User: What chemical problem does this site on CutA, a divalent-cation tolerance protein from Alphaproteobacteria, pose for an antibody Fv?

Target: MMAEIVEISATYDNRDDALSAARLLVDLQLAACVHVEGPITSIYRWEGKIAEEAEWHLTAKTRTDLRQAAIEHMEKTHPYELPAILSRDIQTSPAFAAWVANETKT

Starting Fv: VH: DVQLQESGPSLVKPSQTLSLTCSVTGDSIRIYPISWIRKFPGNRLEYMGYVRYDNDSFYNPSLKSRISITRDTSKNQYYLDLNSVTTEDTATYYCANGELQYWGQGTLVTVSA VL: DIVLTQSPATLSVTPGNSVSLSCRASQSVEYFLHWYQQKSHESPRLLIKFAALLESGIPSRFSGSGSGTDFTLSINSVETEDFGMYFCQQSDDELYTFGGGTKLEIK

In silico complex, binder last:
């Protein structure tokens, strides 16, 4: 039997900003667990030019009912003009989902 | 890393337009919304406004009829125009990213007859 | 406008002692309160973001606390390079505002 939580991802242009964002999400109990990994290579088109740059990837795990609040917080605090903040539903064990619920605000 | 540098005249006469340029180095998607801030004599800081990547802007209501903040869509350059200046507009002018994390070195503009 | 009131206006301290600087907001800004240092002839330097998060490269003797309307910047064991102006700034509203500053000077 699987349970469902939400994963919310974003990217940052340096590791310290990603870590600061991760700490804030956990401190505010908007996420139970946040992973920061990198560097990753981002390739994208912006104003007619192709860019290739290093970024740091953040993934936050939270309850489905906190999705909107967590995304709104991340949008308001993100340093980019147009941040790539994405969410998806993920399946996990009932024990892990319960832990996520216990570590996030009610 | 992001670097910002202000440029423009250091002396402007009353009733003229103060025009400054902020040159930003960095990648194009990572150009943070550019803000303008000024520091008056006596250490008071005032947020003037910003312009976004899509050329949408926000202005401090106290400046709203006199201020224009724009960007060159082909460059990483941002412009401040402040119309009808008086001696009370004498200040050090800074550009910064939208989180006010990275600041230019500042440029002193004196408004004097 | 959200008014930020800093106190004291001037704080005299002997190096090695610890100090606390206050910033009070006219309405709740939640955790959207930031602290800057500005020395003579320099640009503002971000110290603390979102009330309590230390900016990269800032010494650990700096710390921030508070939420809502009452915020504190603390400096443990003040060093001679710490003298200068300190400003708080809020980003809860689209019109950012700054406090009037606290001057930290040698006693």
């Amino acid at each position: 039997m699987m349970a469902e939580i939400v994963e919310i991802s974003a990217t940052y242009d340096n590791r310290d900003d990603a870590l600061s964002a991760a700490r804030l999400l956990v401190d505010l109990q908007l996420a139970a667990c946040v992973h920061v990994e990198g560097p990753i290579t981002s390739i994208y088109r912006w104003e007619g030019k192709i860019a290739e740059e290093a970024e740091w990837h953040l993934t936050a795990k939270t309850r489905t009912d906190l999705r909107q609040a967590a995304i709104e917080h991340m949008e308001k605090t993100h340093p980019y003009e147009l941040p790539a903040i994405l969410s998806r539903d993920i399946q996990t064990s009932p024990a892990f989902a319960a832990w996520v619920a216990n570590e996030t605000k009610t | 890393d992001v670097q910002l540098q202000e440029s423009g005249p250091s002396l402007v006469k009353p009733s003229q337009t103060l025009s400054l340029t902020c040159s930003v180095t960095g990648d194009s998607i990572r150009i943070y919304p550019i803000s303008w801030i000024r520091k008056f004599p006596g250490n008071r800081l005032e947020y003037m406004g910003y312009v976004r990547y899509d050329n949408d802007s926000f202005y401090n209501p106290s400046l709203k009829s006199r201020i224009s903040i724009t960007r060159d869509t082909s460059k990483n350059q941002y412009y401040l125009d402040l119309n009808s200046v008086t001696t009370e507009d004498t200040a050090t002018y800074y550009c910064a990213n939208g989180e006010l994390q990275y600041w230019g070195q500042g440029t002193l503009v004196t408004v004097s007859a | 406008d959200i008014v930020l009131t800093q106190s004291p206006a001037t704080l005299s301290v002997t190096p090695g002692n610890s100090v606390s600087l206050s910033c009070r907001a006219s309405q709740s800004v939640e955790y959207f309160l930031h602290w800057y240092q500005q020395k003579s002839h320099e640009s503002p330097r971000l110290l603390i973001k979102f009330a309590a998060l230390l900016e990269s490269g800032i010494p650990s003797r700096f710390s921030g606390s508070g939420s809502g309307t009452d915020f504190t910047l603390s400096i443990n064991s003040v060093e001679t390079e710490d003298f200068g102006m300190y400003f708080c700034q809020q980003s809860d509203d689209e019109l950012y505002t700054f406090g009037g500053g606290t001057k930290l000077e040698i006693k």

Reply: The site mixes many acidic side chains with aromatic and leucine patches, so a binder must cover greasy surface without stranding charges. All structures and outcomes here come from computation, with nothing measured in a lab. Numbering is sequential along each chain, including the heavy (HC) and light (LC) chains.

User: What does HC Arg52Lys do in CDR-H2?

Reply: It is predicted to be harmless. Either side chain only grazes target Glu81, and the positive charge is preserved. The starting Fv remains the best design so far.

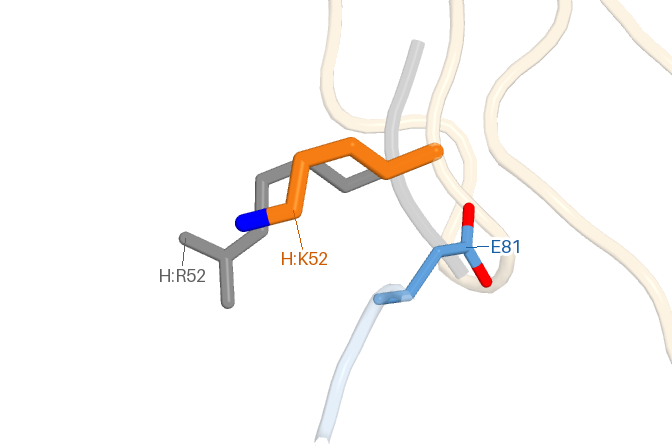
HC Arg52Lys beside target Glu81, with the old side chain gray, the new one orange and target residues blue. Each close-up shows one of several predicted models, with close polar atoms joined by dashes; a bond that most other predictions lack is treated as absent in the text.

User: And HC Arg30Asn/Pro33His, in CDR-H1?

Reply: The calculation strongly disfavors this mutant, so it is dropped. HC Arg30 forms salt bridges with target Glu53 and Glu55 and hydrogen bonds with Tyr44 and Tyr80, while HC Pro33 rests on target Glu81. The mutant cannot be placed reliably, so its contacts cannot explain the loss.

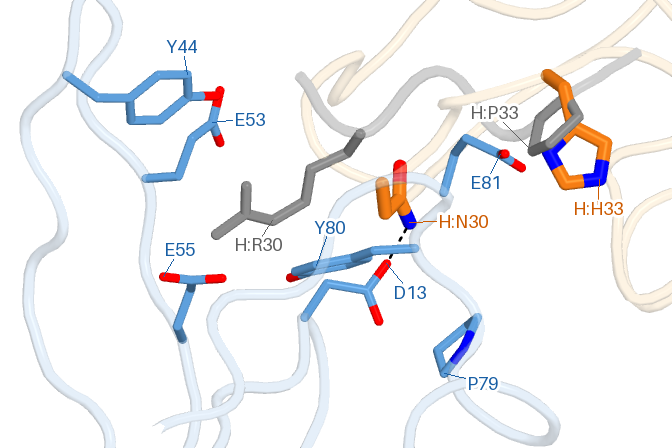
HC Arg30Asn/Pro33His near target Glu53, Glu55, Tyr80 and Glu81.

User: What about HC Tyr53Ser/Glu99Gln, in CDR-H2 and CDR-H3?

Reply: The pair is expected to enhance affinity and becomes the best design so far. HC Ser53 gives up tyrosine's packing on target Trp46, Glu81 and Leu82, but keeps the backbone hydrogen bond to Glu81 and adds a side-chain one. HC Gln99 still touches target Pro79 and now bonds to the backbone of Thr77 and His78, plausibly because an amide can donate hydrogen bonds where a carboxylate cannot. Either edit could be responsible.

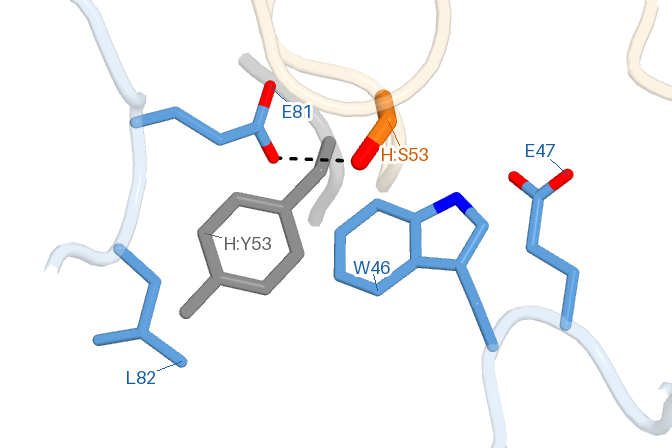
HC Tyr53Ser near target Trp46, Glu81 and Leu82.

User: What happens on adding HC Ile31Lys in CDR-H1?

Reply: It is predicted to improve binding and is carried forward. Like isoleucine, lysine lies against target Tyr80 and bonds backbone to backbone with Glu81. Its amine adds salt bridges to target Glu53 and Glu55 and a hydrogen bond to Tyr80. A long, positively tipped chain seems to suit this aromatic and acidic spot.

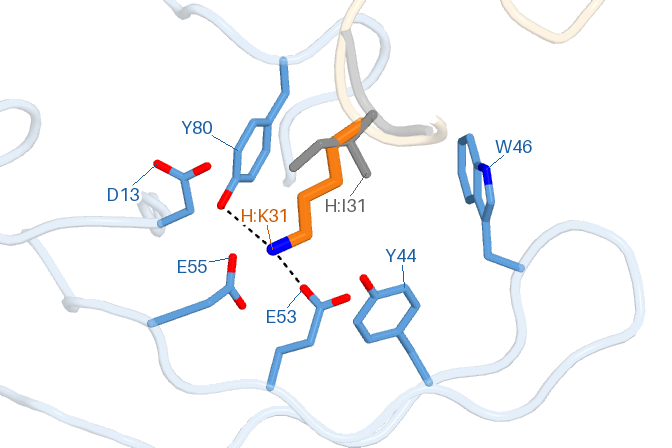
HC Ile31Lys near target Glu53, Glu55 and Tyr80.

User: How does HC Lys31Tyr compare?

Reply: It is expected to reduce affinity, so lysine stays. Tyrosine keeps the backbone bond but lies against target Trp46 and Glu47, abandoning Glu53, Glu55 and Tyr80. The new packing apparently cannot replace the charge pairing.

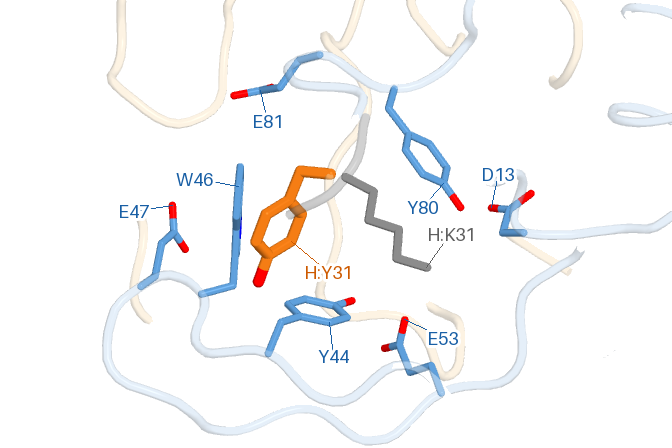
HC Lys31Tyr near target Trp46, Glu47, Glu53 and Tyr80.

User: And HC Ser53Arg with LC Ser56Leu, in CDR-L2?

Reply: This mutant is predicted to impair binding and is set aside. HC Arg53 gains a salt bridge to target Glu81 and packs against Trp46. However, LC Leu56 cannot make serine's hydrogen bond to target Asp16, and LC Lys49 loses its salt bridge to target Asp17. Those losses may outweigh the gain, though arginine's bulk could also cost something.

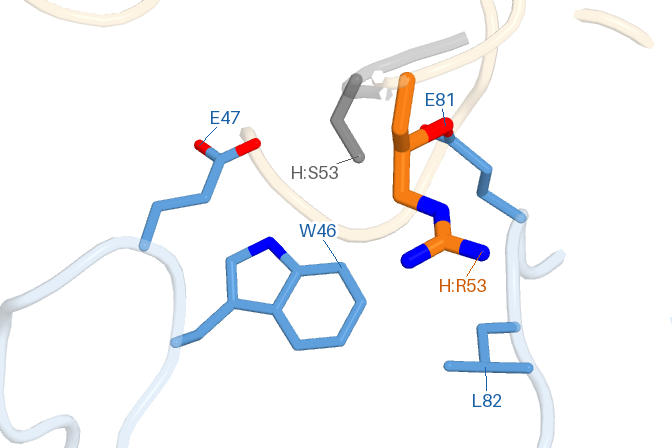
HC Ser53Arg near target Trp46 and Glu81.

User: What about HC Arg30Gly/Ser53Tyr?

Reply: The calculation disfavors it, and neither edit is kept. HC Gly30 retains a backbone bond to target Trp46 but loses arginine's packing there and its salt bridge to Glu53. HC Tyr53 covers target Trp46 again, while serine's side-chain bond and HC Arg52's contacts with target Glu81 disappear.

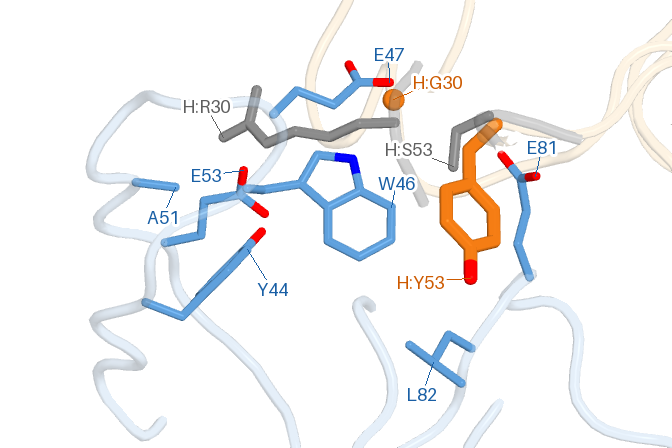
HC Arg30Gly/Ser53Tyr near target Trp46, Glu53 and Glu81.

User: How does HC Arg52Ile fare with LC Phe32Val, in CDR-L1?

Reply: A large drop in affinity is predicted, so the pair is discarded. HC Ile52 touches target Glu81 but cannot bond to its backbone as arginine does. LC Phe32 lies against target Lys76 and Thr77, whereas the smaller valine just brushes Lys76. HC Lys31 also loses bonds to target Glu55 and Tyr80, so the damage seems widespread.

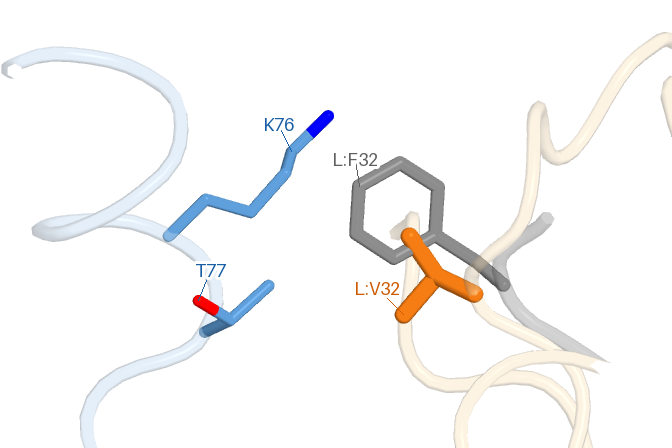
LC Phe32Val near target Lys76 and Thr77.

User: And HC Arg52Pro with LC Phe50Ile, in CDR-L2?

Reply: This is predicted to be very harmful and is not kept. HC Pro52 all but leaves target Glu81, and HC Lys31 loses its bonds to target Glu53, Glu55 and Tyr80. LC Ile50 meets target Leu24 and Thr77 as phenylalanine does. The visible losses are on the HC, but either edit could cause them.

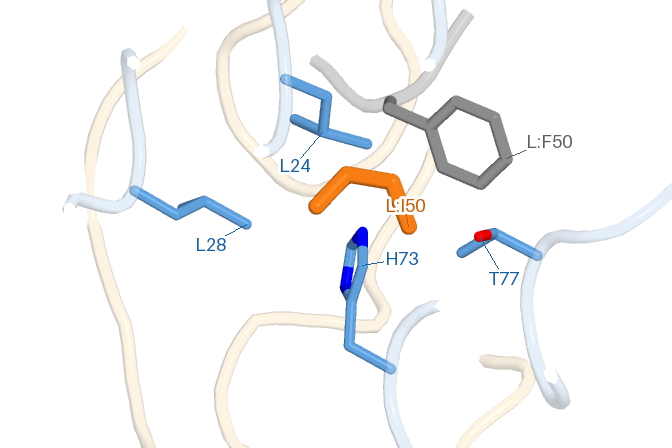
LC Phe50Ile near target Leu24 and Thr77.

User: What does LC Phe32Tyr/Phe50Met do?

Reply: Binding is expected to weaken, so both phenylalanines stay. LC Tyr32 keeps target Lys76 but loses Thr77, while LC Met50 still meets target Leu24 and Thr77. HC Lys31 again loses its salt bridges, hinting that LC packing influences how the whole Fv sits.

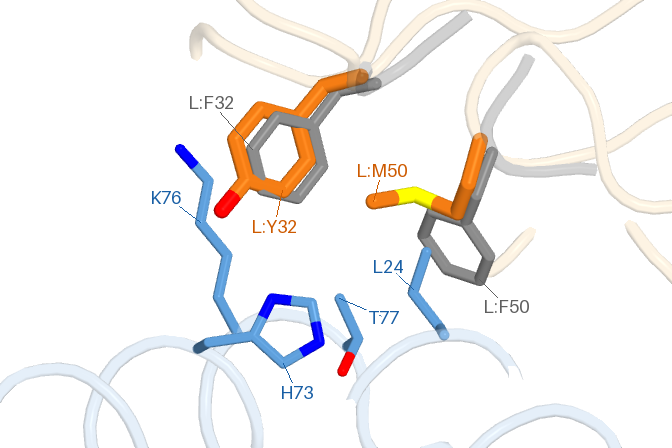
LC Phe32Tyr/Phe50Met near target Leu24, Lys76 and Thr77.

User: What about HC Arg52His alone?

Reply: It is disfavored by the calculation, so arginine stays. Histidine scarcely reaches target Glu81 and loses the bond to its backbone, while HC Lys31 lets go of target Glu55 and Tyr80. Shorter and mostly neutral, histidine probably lacks the reach or charge that arginine and lysine share.

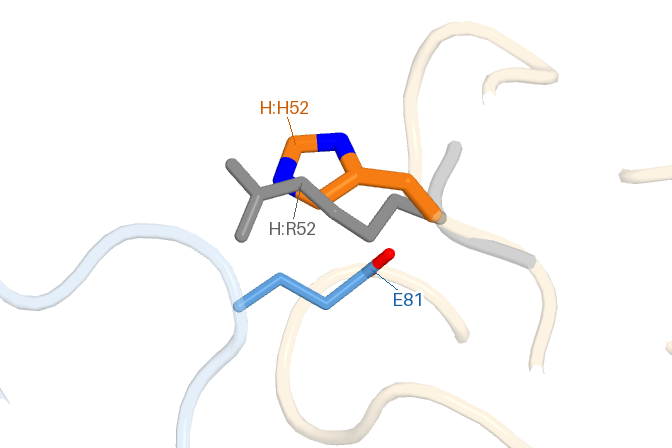
HC Arg52His beside target Glu81.

User: And HC Arg30Ser/Arg52Lys?

Reply: The pair is predicted to be neutral, leaving the best design so far unchanged. HC Ser30 keeps the backbone bond to target Trp46 and loses the salt bridge to Glu53, which gains a hydrogen bond from HC Ser28. HC Lys52 rests on target Glu81 without bonding to its backbone. Neither arginine appears essential in this setting.

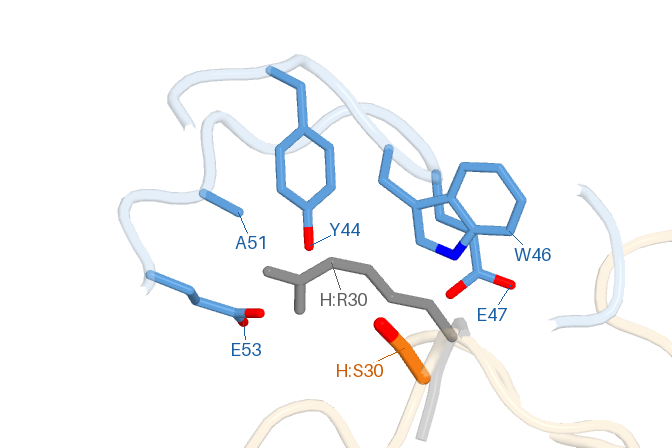
HC Arg30Ser near target Trp46 and Glu53.

User: How about HC Ser28Pro/Ser53Leu, in CDR-H1 and CDR-H2?

Reply: Reduced affinity is expected, and the mutant is dropped. HC Pro28 loses only a faint touch on target Glu53. HC Leu53 packs against target Trp46 and Glu81 but forfeits serine's hydrogen bonds, and HC Arg52 loses Glu81 too. Lost polar contacts are a plausible cause, though proline may also strain its loop.

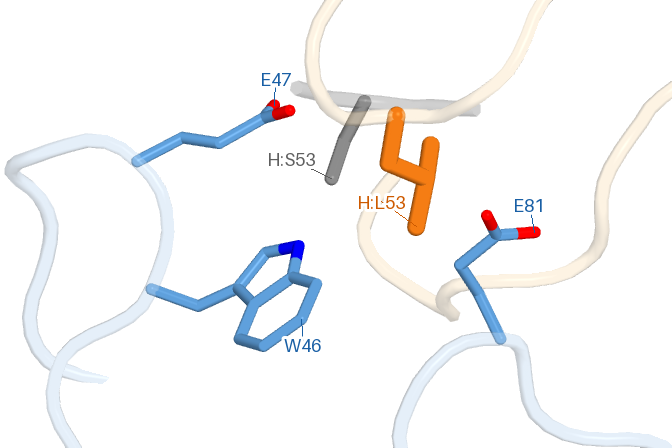
HC Ser53Leu near target Trp46 and Glu81.

User: And HC Ser28Ala alone?

Reply: The calculation shows no real change, and serine stays. Alanine makes no lasting target contact, but serine only skims target Glu53, so its hydroxyl seems dispensable.

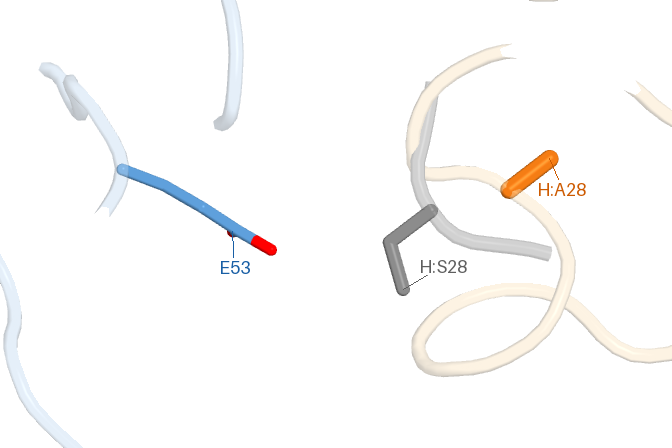
HC Ser28Ala near target Glu53.

User: What does HC Pro33Lys do?

Reply: It is predicted to be harmless, but offers no gain and is not adopted. Lysine has less contact with target Glu81 than proline does, and HC Arg52 trades its bond to that residue's backbone for a salt bridge. A nearby positive charge evidently does not guarantee a benefit.

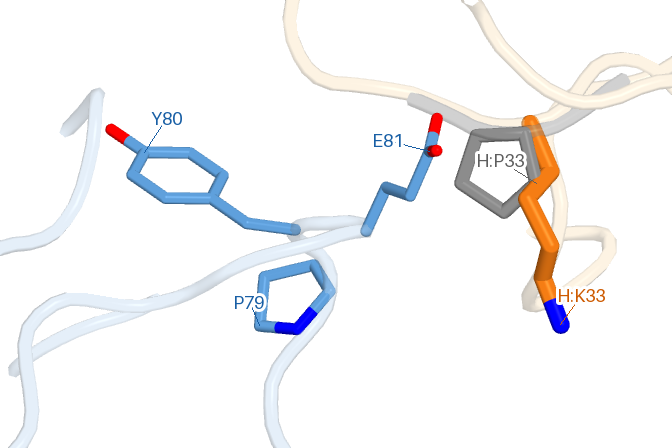
HC Pro33Lys near target Pro79, Tyr80 and Glu81.

User: Which design is best overall, and what does this target want?

Reply: The best carries HC Ile31Lys/Tyr53Ser/Glu99Gln and is predicted to bind far better than the start, with a confidently modelled interface.

Final Fv: VH: DVQLQESGPSLVKPSQTLSLTCSVTGDSIRKYPISWIRKFPGNRLEYMGYVRSDNDSFYNPSLKSRISITRDTSKNQYYLDLNSVTTEDTATYYCANGQLQYWGQGTLVTVSA VL: DIVLTQSPATLSVTPGNSVSLSCRASQSVEYFLHWYQQKSHESPRLLIKFAALLESGIPSRFSGSGSGTDFTLSINSVETEDFGMYFCQQSDDELYTFGGGTKLEIK

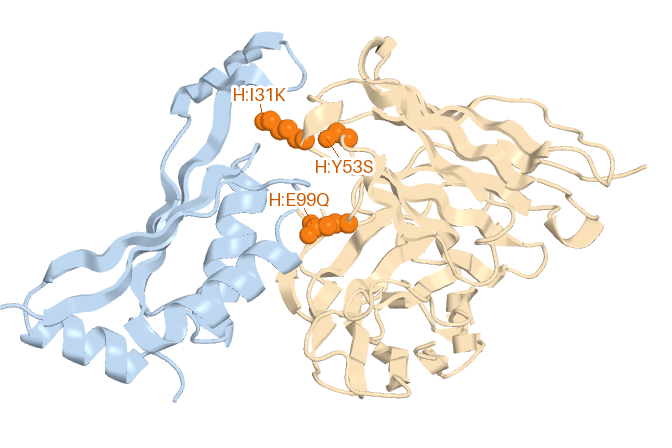
The final complex, with the target pale blue, the binder pale orange and changed side chains as orange spheres.

The predictions favor lysine at HC 31, reaching target Glu53, Glu55 and Tyr80, and a long, positive side chain at HC 52 beside target Glu81. They also favor small, polar HC Ser53 together with neutral HC Gln99, which bond to target Glu81 and the Thr77–His78 backbone respectively. On the LC, they support keeping Phe32 and Phe50 against target Lys76, Thr77 and Leu24, and Ser56 against target Asp16, although these change only alongside other edits.

HC 28, 30 and 33 tolerate some substitutions but not every combination. The predictions argue against tyrosine at HC 31 and histidine at HC 52 and, less certainly, against bulk at HC 53 or nonpolar residues at HC 52.